Engineer: How does the starting antibody Fv sit on its target, an AraC family transcriptional regulator from Bacteroidota?

Target: MNVEICLKGYLENRIVQAMDFIEKNYAEKIYLEDIAMEACLSKYHFIRIFKEINGITPHQYLTSVRIEKAKRLLEIEVAVAEVCFAVGFESITSFSMLFKRAAGVSPSFYLRQKDS

Starting design: VH: QVQLVQSGAEVKKPGASVKVSCKASGYIFRFQYINWVRQAPGQGLEWMGWIYPRHGTTNYAQKVQGRVTMTADTSTSTAYMDLRSLRSDDTAVYYCARLNNWNFLERLDVWGQGTTVTVSS VL: DIVMTQTPLSLSVTPGQPASISCKSSQSYSESDSDAYFYWYLQKPGQPPQLLIYKVSNRASGVPDRFSGSGSGTDFTLKISRVEAEDVGIYYCMQDFRGRYTFGQGTKVEIK

Co-folded model of the target and the binder:
């Protein structure tokens, strides 16, 4: 058995655990230390390994999860302010700006788009 | 290094089923959507649906709703598309593609090599 | 359902000359200033499709700057400022409407 292959699988499993933690707890206030602790890695090791495997930082991943969940809530017509706080943002202004960067439209406009 | 490798070509009779596999490597499979897109001979691309492997959640195109089942096995990093009650107009190349929606960039950025499914009597 | 109509369906271009492909989505069900999810793909002969442009005007990684996308509402355009031999293939527009995708019928680009 190749030790490098075993070690790589171990590290990937730790990153998977961190991503599962983010997916379960995205709506709460999450600190990098909490995410790293869930992966059982030092903060600096965690950031490097996470980015090497996934191509983005843990905070970027958390933000992407929150925005994806926000889209799902807007699609069932939850009000913009309620969506903002339900997915873990503390400011409607920052949520709207970040959502617009991600989705290309404001949350209010996204909410107004209807299925045919 | 991100790669999607699909199962080999299939020849089927009308009324049969086909199950195409799509094995992912180079990224953590369960956290990104897999889409299925088909292309009939000499024709354009037709979206069939997607699956989110972590939850098994799916969304199917209306045209194939009721005949398709998309599944994923996170332990093997493999997605599957099962198409039932095959007809001759299901003859196509079937592609899987990863939806990369991280960092607010939603795009089908990595595609499998395609699987030719031929339905003939 | 959304229908994506590309024009022209076929284009024969002298190397070094520009090319322009138009894509129109069927009747807009949203406001004309919507910059929703609109994409361009190239399928080279014998290959799977590859992403060129995402979200109207953003080039995918490794895509040369001779490719540009623009448009809004229901009308979108892909431009190639100087067509090269490697640009041969079928170009598809695609629209994402709330997680459901529709492709245009394709535009075949050939070199004269």
């Amino acid at each position: 058995m190749n030790v490098e292959i075993c070690l790589k699988g171990y590290l990937e499993n730790r990153i998977v655990q961190a991503m599962d933690f983010i997916e379960k707890n995205y709506a709460e206030k999450i600190y990098l230390e909490d995410i790293a602790m869930e992966a059982c890695l030092s903060k600096y090791h965690f950031i490097r390994i996470f980015k090497e495997i996934n191509g983005i930082t843990p905070h970027q991943y958390l933000t992407s999860v929150r925005i994806e969940k926000a889209k799902r809530l807007l699609e069932i017509e939850v009000a913009v302010a309620e969506v903002c706080f339900a997915v873990g943002f503390e400011s409607i202004t920052s949520f709207s700006m970040l959502f617009k960067r991600a989705a290309g439209v404001s949350p209010s406009f996204y909410l107004r788009q209807k299925d045919s | 290094q991100v790669q999607l490798v699909q199962s080999g070509a299939e020849v089927k009779k009308p009324g049969a089923s086909v199950k195409v596999s799509c094995k992912a490597s180079g990224y953590i499979f369960r956290f990104q959507y897999i889409n299925w897109v088909r292309q009939a001979p000499g024709q354009g691309l037709e979206w069939m649906g997607w699956i989110y492997p972590r939850h098994g959640t799916t969304n199917y195109a209306q045209k194939v709703q009721g005949r398709v089942t998309m599944t994923a096995d996170t332990s093997t990093s493999t997605a599957y598309m099962d198409l039932r009650s095959l007809r001759s107009d299901d003859t196509a190349v079937y592609y899987c593609a990863r939806l990369n929606n991280w960092n607010f960039l939603e795009r089908l950025d990595v595609w499998g090599q395609g699987t030719t499914v031929t339905v003939s009597s | 359902d959304i229908v994506m109509t590309q024009t022209p369906l076929s284009l024969s271009v002298t190397p070094g000359q520009p090319a322009s492909i138009s894509c129109k989505s069927s009747q807009s069900y949203s406001e004309s200033d919507s910059d929703a999810y609109f994409y361009w793909y190239l399928q080279k002969p014998g290959q799977p499709p590859q992403l060129l442009i995402y979200k109207v005007s953003n080039r995918a990684s490794g895509v040369p700057d001779r490719f540009s996308g623009s448009g809004s509402g229901t009308d979108f355009t892909l431009k190639i400022s100087r067509v090269e031999a490697e640009d041969v293939g079928i170009y598809y527009c695609m629209q994402d409407f709330r997680g459901r995708y529709t492709f245009g019928q394709g535009t075949k680009v050939e070199i004269k």

Analyst: All structures here are modeled, and the effects on binding are estimates that no experiment has tested. Numbering runs sequentially along each chain. I mark antibody residues heavy or light; unmarked residues are the target's.

The heavy chain lies across several helices. Heavy Phe31 covers Val16 and Met19, heavy Trp102 meets Met19, Ile56 and Tyr61, and heavy Arg30 and heavy Arg54 pair with Asp20. The light chain reaches the C-terminal region, including Ala103, Phe109 and Gln113.

Engineer: What do heavy Asn101Trp and light Gly99Ser do, in the two CDR3 loops?

Analyst: They are predicted to improve binding greatly, and this design becomes the incumbent, the best so far and the base for further edits. The asparagine only hydrogen-bonds to Glu68, whereas tryptophan spreads over Tyr61, Ser64, Val65 and Glu68. Serine adds a hydrogen bond to Arg72 where glycine has no steady partner. Both burial of helix surface and the new bond may contribute.

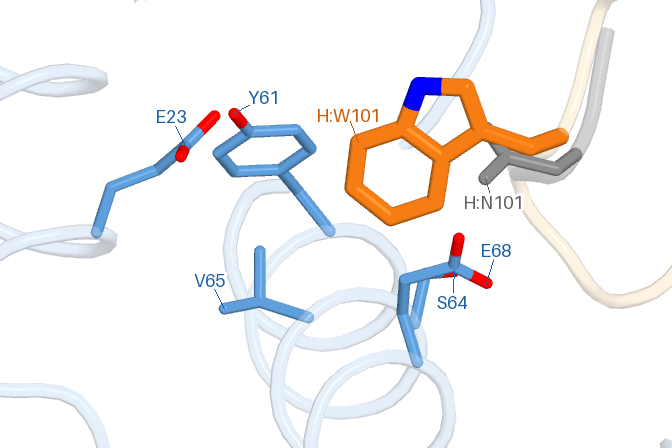
Heavy Asn101Trp near Tyr61, Ser64, Val65 and Glu68, with the old side chain gray, the new one orange and target residues blue. Only one of the repeated predictions is pictured each time, with dashes for its possible hydrogen bonds; the text counts only contacts that most of the models share.

Engineer: What about heavy Phe31Trp in CDR-H1 with heavy Trp102Phe in CDR-H3?

Analyst: Predicted binding is sharply reduced, so the incumbent stays. The new tryptophan keeps Val16 and Met19 and bonds to Tyr61, while the new phenylalanine retains its predecessor's partners. Heavy Tyr52, however, loses its hydrogen bond to Glu23. Ring size may matter at either site, even with similar neighbors.

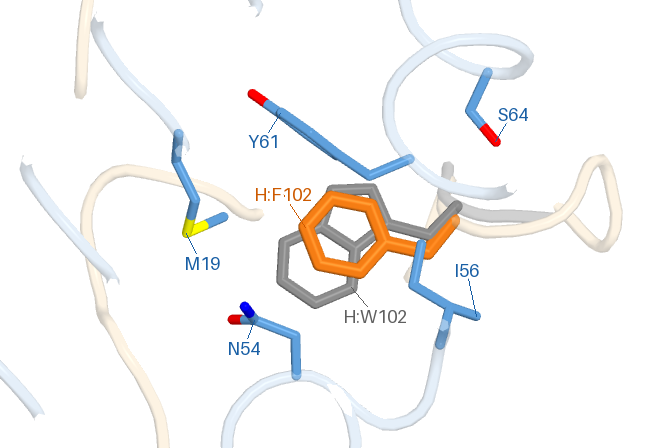
Heavy Trp102Phe beside Met19, Asn54, Ile56 and Tyr61.

Engineer: And heavy His55Asp in CDR-H2 with light Arg98Tyr in CDR-L3?

Analyst: The pair is predicted to be helpful, and both edits carry forward. Arginine bonds to the backbones of Glu75 and Tyr110; tyrosine instead rests against Tyr110 and Gln113. The aspartate, like the histidine, only grazes Lys69. Aromatic packing or a negative charge near that lysine could help, but neither edit is isolated.

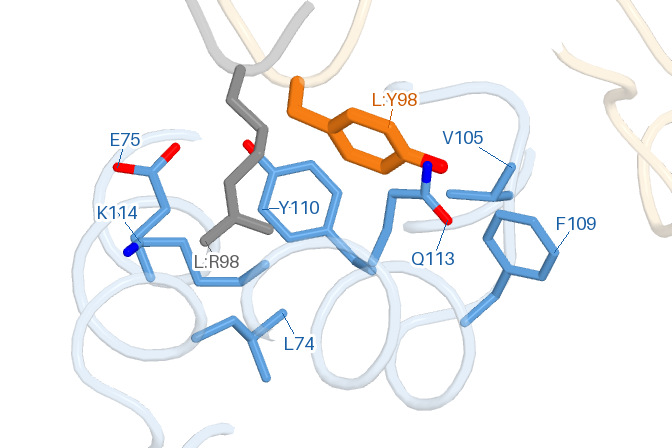
Light Arg98Tyr near Glu75, Tyr110 and Gln113.

Engineer: How does light Tyr37Asn fare in CDR-L1?

Analyst: Predicted binding is improved, making this the incumbent. Asparagine keeps the hydrogen bond to the Ala102 backbone but gives up the ring's packing against Ala102 and Ala103. Meanwhile light Tyr29 reaches Phe109, and light Glu31 gains a backbone bond with Gly104 and contact with Ser106. The smaller residue may let the loop settle closer.

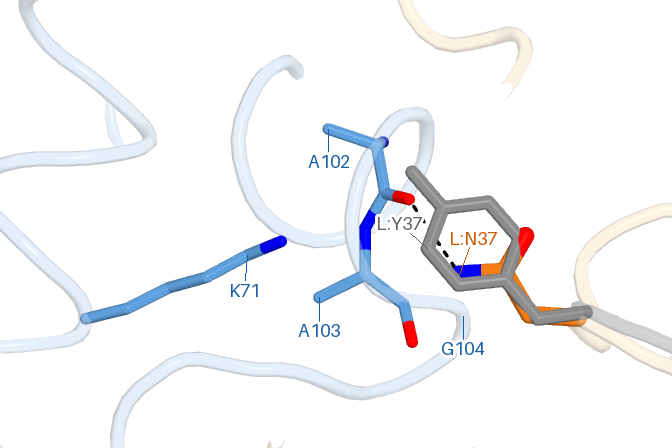
Light Tyr37Asn beside Ala102, Ala103 and Gly104.

Engineer: What about light Glu31Asp in the same loop?

Analyst: Predicted binding is essentially unchanged, and the incumbent stays. Aspartate keeps the backbone bond with Gly104 and touches Lys100, replacing glutamate's contacts with Val105, Ser106 and Phe109. The longer reach appears dispensable.

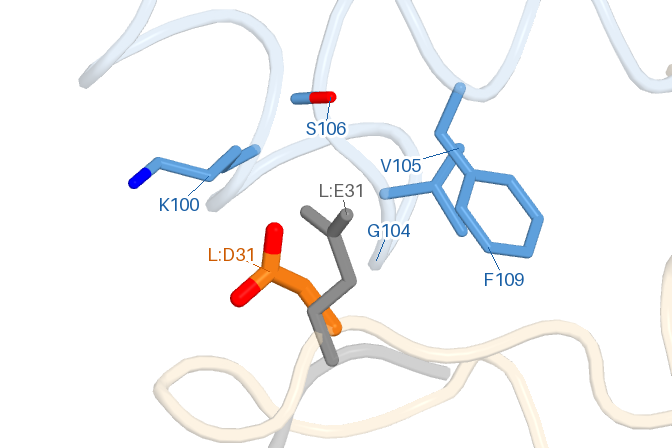
Light Glu31Asp near Lys100, Gly104 and Ser106.

Engineer: And heavy Arg30Leu in CDR-H1?

Analyst: It is predicted to be harmless, though it is not kept. The salt bridge to Asp20 disappears, and leucine only brushes Val16. Heavy Arg54 also pairs with Asp20, which may make this bridge redundant.

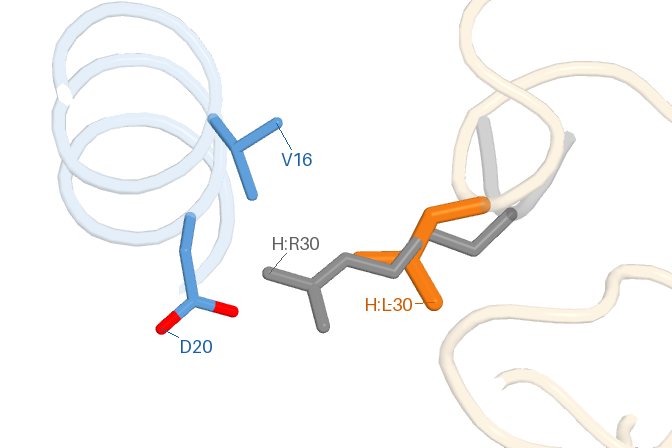
Heavy Arg30Leu beside Val16 and Asp20.

Engineer: What happens with heavy Trp101Gln and light Ser99Gly?

Analyst: They are predicted to impair binding severely and are dropped. Of the tryptophan's partners, glutamine retains only Glu68, while glycine loses serine's hydrogen bonds to Arg72 and Tyr110. Both CDR3 loops give up contacts together, which probably explains the large effect.

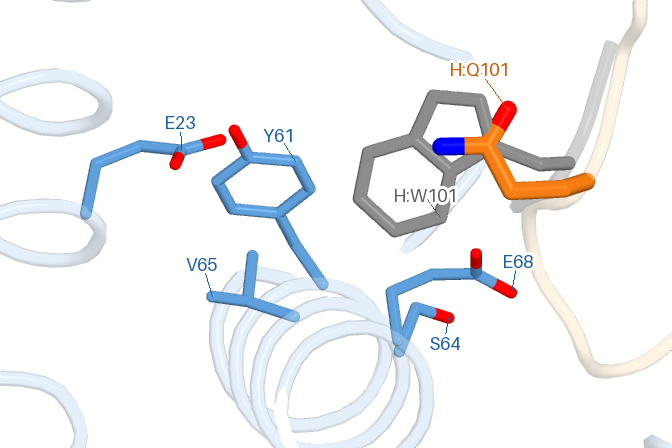
Heavy Trp101Gln near Tyr61, Ser64, Val65 and Glu68.

Engineer: How about light Tyr29Leu in CDR-L1 with light Ser99Met?

Analyst: This design is predicted to be harmful to binding, so the incumbent holds. Tyrosine lies against Val105 and Phe109, but leucine scarcely reaches the target. Methionine touches Glu68 and lacks the hydroxyl that bonds to Arg72 and Tyr110. Either loss could be responsible.

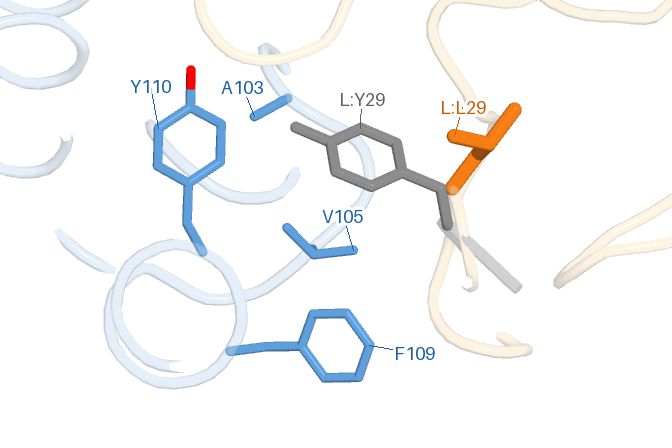
Light Tyr29Leu near Ala103, Val105 and Phe109.

Engineer: And light Glu31His with light Ser99Gly?

Analyst: Predicted binding is reduced, and neither edit stays. Neither new residue has a steady partner, so the bonds to Gly104 and Ser106 vanish along with those to Arg72 and Tyr110. Unlike the tolerated aspartate, histidine loses the backbone pairing, though the missing serine could also explain the result.

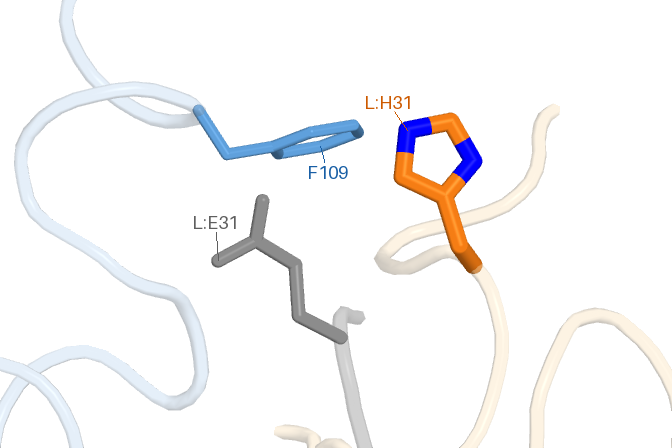
Light Glu31His near Phe109, with the old binder laid onto the new pose.

Engineer: What do heavy Trp101Gln and light Tyr98Arg do together?

Analyst: They are predicted to impair binding and are set aside. Glutamine bonds to Glu68 but leaves Tyr61, Ser64 and Val65. Arginine keeps the tyrosine's partners, adding bonds to their backbones and a salt bridge to Asp115. The extra polar contacts apparently cannot replace the aromatic packing.

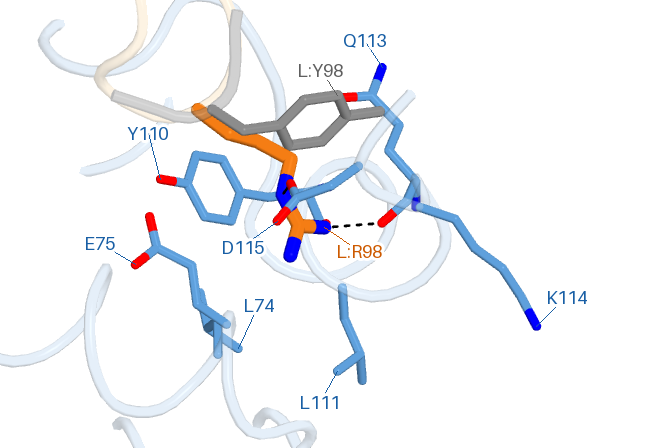
Light Tyr98Arg near Tyr110, Gln113 and Asp115.

Engineer: What about heavy Tyr33Lys in CDR-H1 with heavy Arg54Ala in CDR-H2?

Analyst: Predicted binding is about the same, leaving the incumbent in place. Lysine turns a hydrogen bond with Glu68 into a salt bridge, but sits near the positive Arg72. Alanine gives up the bridges to Asp20 and Glu23. Gains and losses may cancel, or each may be small.

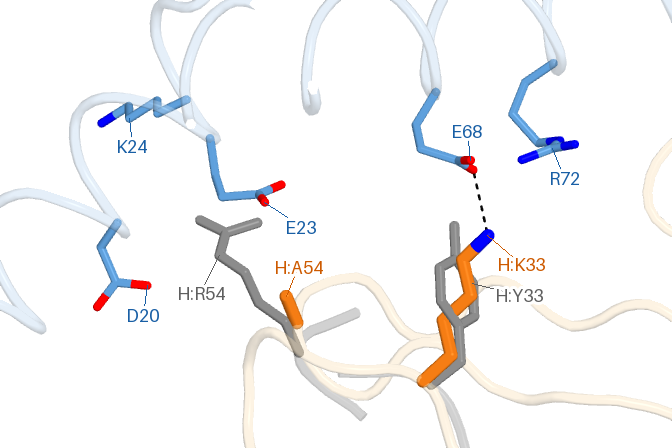
Heavy Tyr33Lys and heavy Arg54Ala with Asp20, Glu23, Glu68 and Arg72.

Engineer: And heavy Phe31Met?

Analyst: It is predicted to be very harmful and is dropped. Phenylalanine spans Val16, Met19, Asp20 and Glu23, whereas methionine holds only Met19. As a lone edit, it suggests that this helix face needs a broad, rigid ring and that hydrophobicity is not enough.

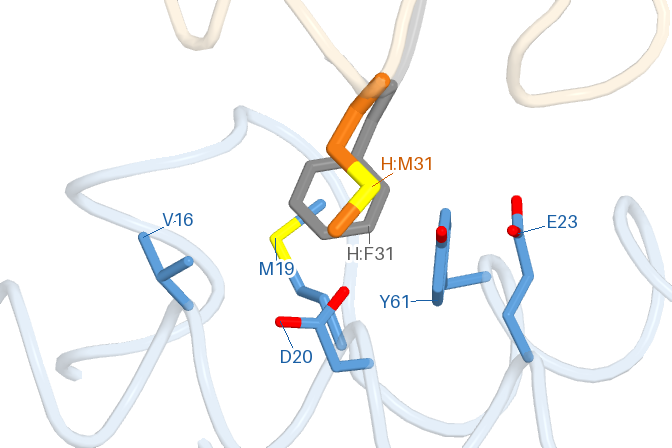
Heavy Phe31Met beside Val16, Met19, Asp20 and Glu23.

Engineer: How do light Ser30Gln in CDR-L1 and light Tyr98Val fare?

Analyst: Together they are predicted to be harmless, but the incumbent stays. Valine still meets Tyr110 and Gln113. Where serine makes little contact, glutamine bonds to Ser106 and touches Phe109, while light Tyr29 loses its packing. The loop seems to trade one set of contacts for another.

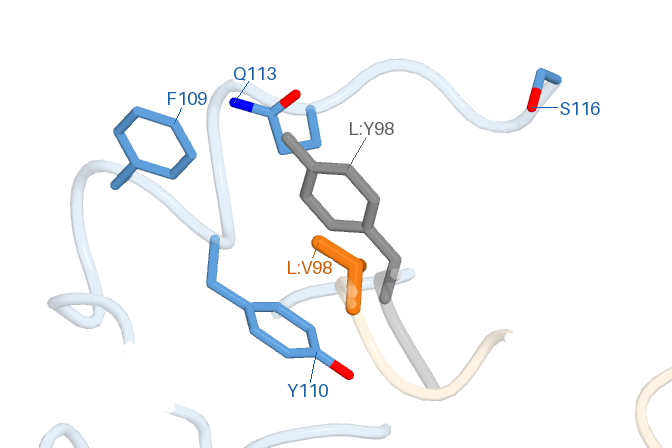
Light Tyr98Val near Phe109, Tyr110 and Gln113.

Engineer: What about heavy Arg30Leu with heavy Tyr33Asp?

Analyst: Predicted binding is reduced, so both are discarded. Leucine again loses the Asp20 bridge, and aspartate loses tyrosine's hydrogen bond to Glu68. Since the leucine alone is neutral, the aspartate is the likely cause: it is short and shares the charge of Glu68, unlike the lysine tolerated earlier.

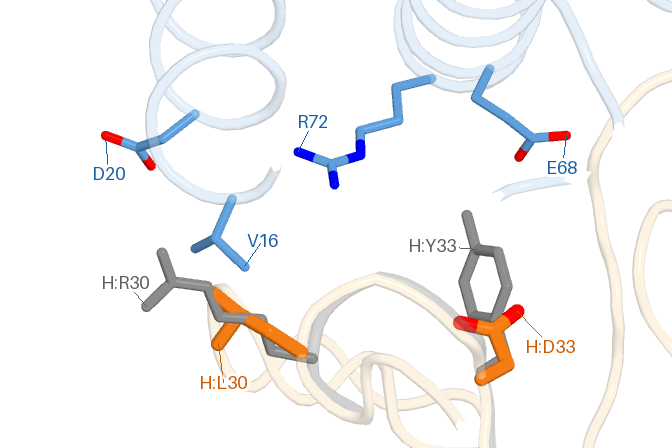
Heavy Arg30Leu and heavy Tyr33Asp with Val16, Asp20, Glu68 and Arg72.

Engineer: And heavy Trp102Leu with light Tyr98Asp?

Analyst: They are predicted to impair binding greatly, and the incumbent holds. Leucine keeps Ile56 and Tyr61 but misses Met19 and Asn54. Aspartate leaves Tyr110 and Gln113 for a bridge to Lys114, close to the negative Glu75. Lost packing and charge repulsion are both plausible causes.

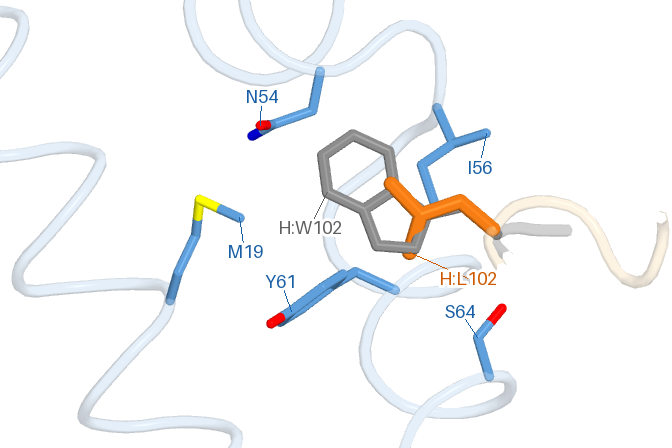
Heavy Trp102Leu beside Met19, Asn54, Ile56 and Tyr61.

Engineer: What does heavy Phe104Met do in CDR-H3?

Analyst: Predicted binding is effectively unchanged, and the edit is not adopted. Methionine keeps Thr63, Leu98 and Ala102, losing only Arg101. A flexible hydrophobic chain seems sufficient for this patch.

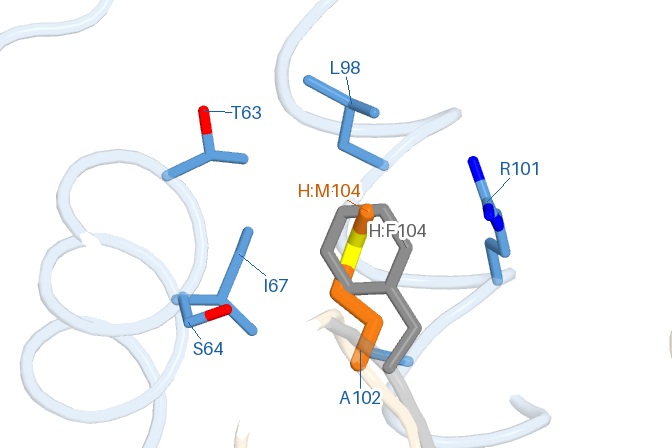
Heavy Phe104Met near Thr63, Leu98, Arg101 and Ala102.

Engineer: Which design is best overall?

Analyst: The incumbent carrying heavy His55Asp, heavy Asn101Trp, light Tyr37Asn, light Arg98Tyr and light Gly99Ser. Its predicted binding is greatly improved over the start, and its interface is modeled with confidence.

Final design: VH: QVQLVQSGAEVKKPGASVKVSCKASGYIFRFQYINWVRQAPGQGLEWMGWIYPRDGTTNYAQKVQGRVTMTADTSTSTAYMDLRSLRSDDTAVYYCARLNWWNFLERLDVWGQGTTVTVSS VL: DIVMTQTPLSLSVTPGQPASISCKSSQSYSESDSDANFYWYLQKPGQPPQLLIYKVSNRASGVPDRFSGSGSGTDFTLKISRVEAEDVGIYYCMQDFYSRYTFGQGTKVEIK

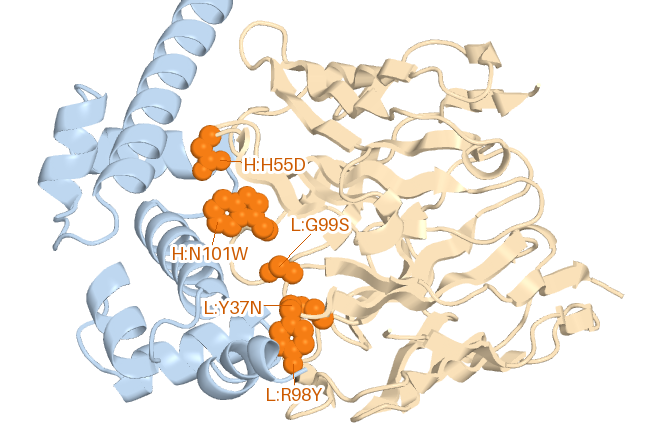
The whole final complex, with the target pale blue, the binder pale orange and side chains that differ from the start as orange spheres.

Engineer: So what does this target want from a binder?

Analyst: The predictions favor an aromatic core against the helices: heavy Phe31 over Val16 and Met19, heavy Trp101 along Tyr61 to Glu68, and heavy Trp102 between Met19 and Ile56. Only the phenylalanine has support from a lone edit.

Around that core, they favor a small hydrogen-bonding residue like light Asn37 and, on paired evidence, the hydroxyl of light Ser99 and the ring of light Tyr29. Light position 31 accepts either acid, and light position 98 appears to suit uncharged packing by tyrosine or valine. Heavy position 30 can spare its charge, and heavy position 104 its ring.

They disfavor shrinking the core aromatics, removing that serine hydroxyl, and placing aspartate near Glu68 or, less certainly, Glu75.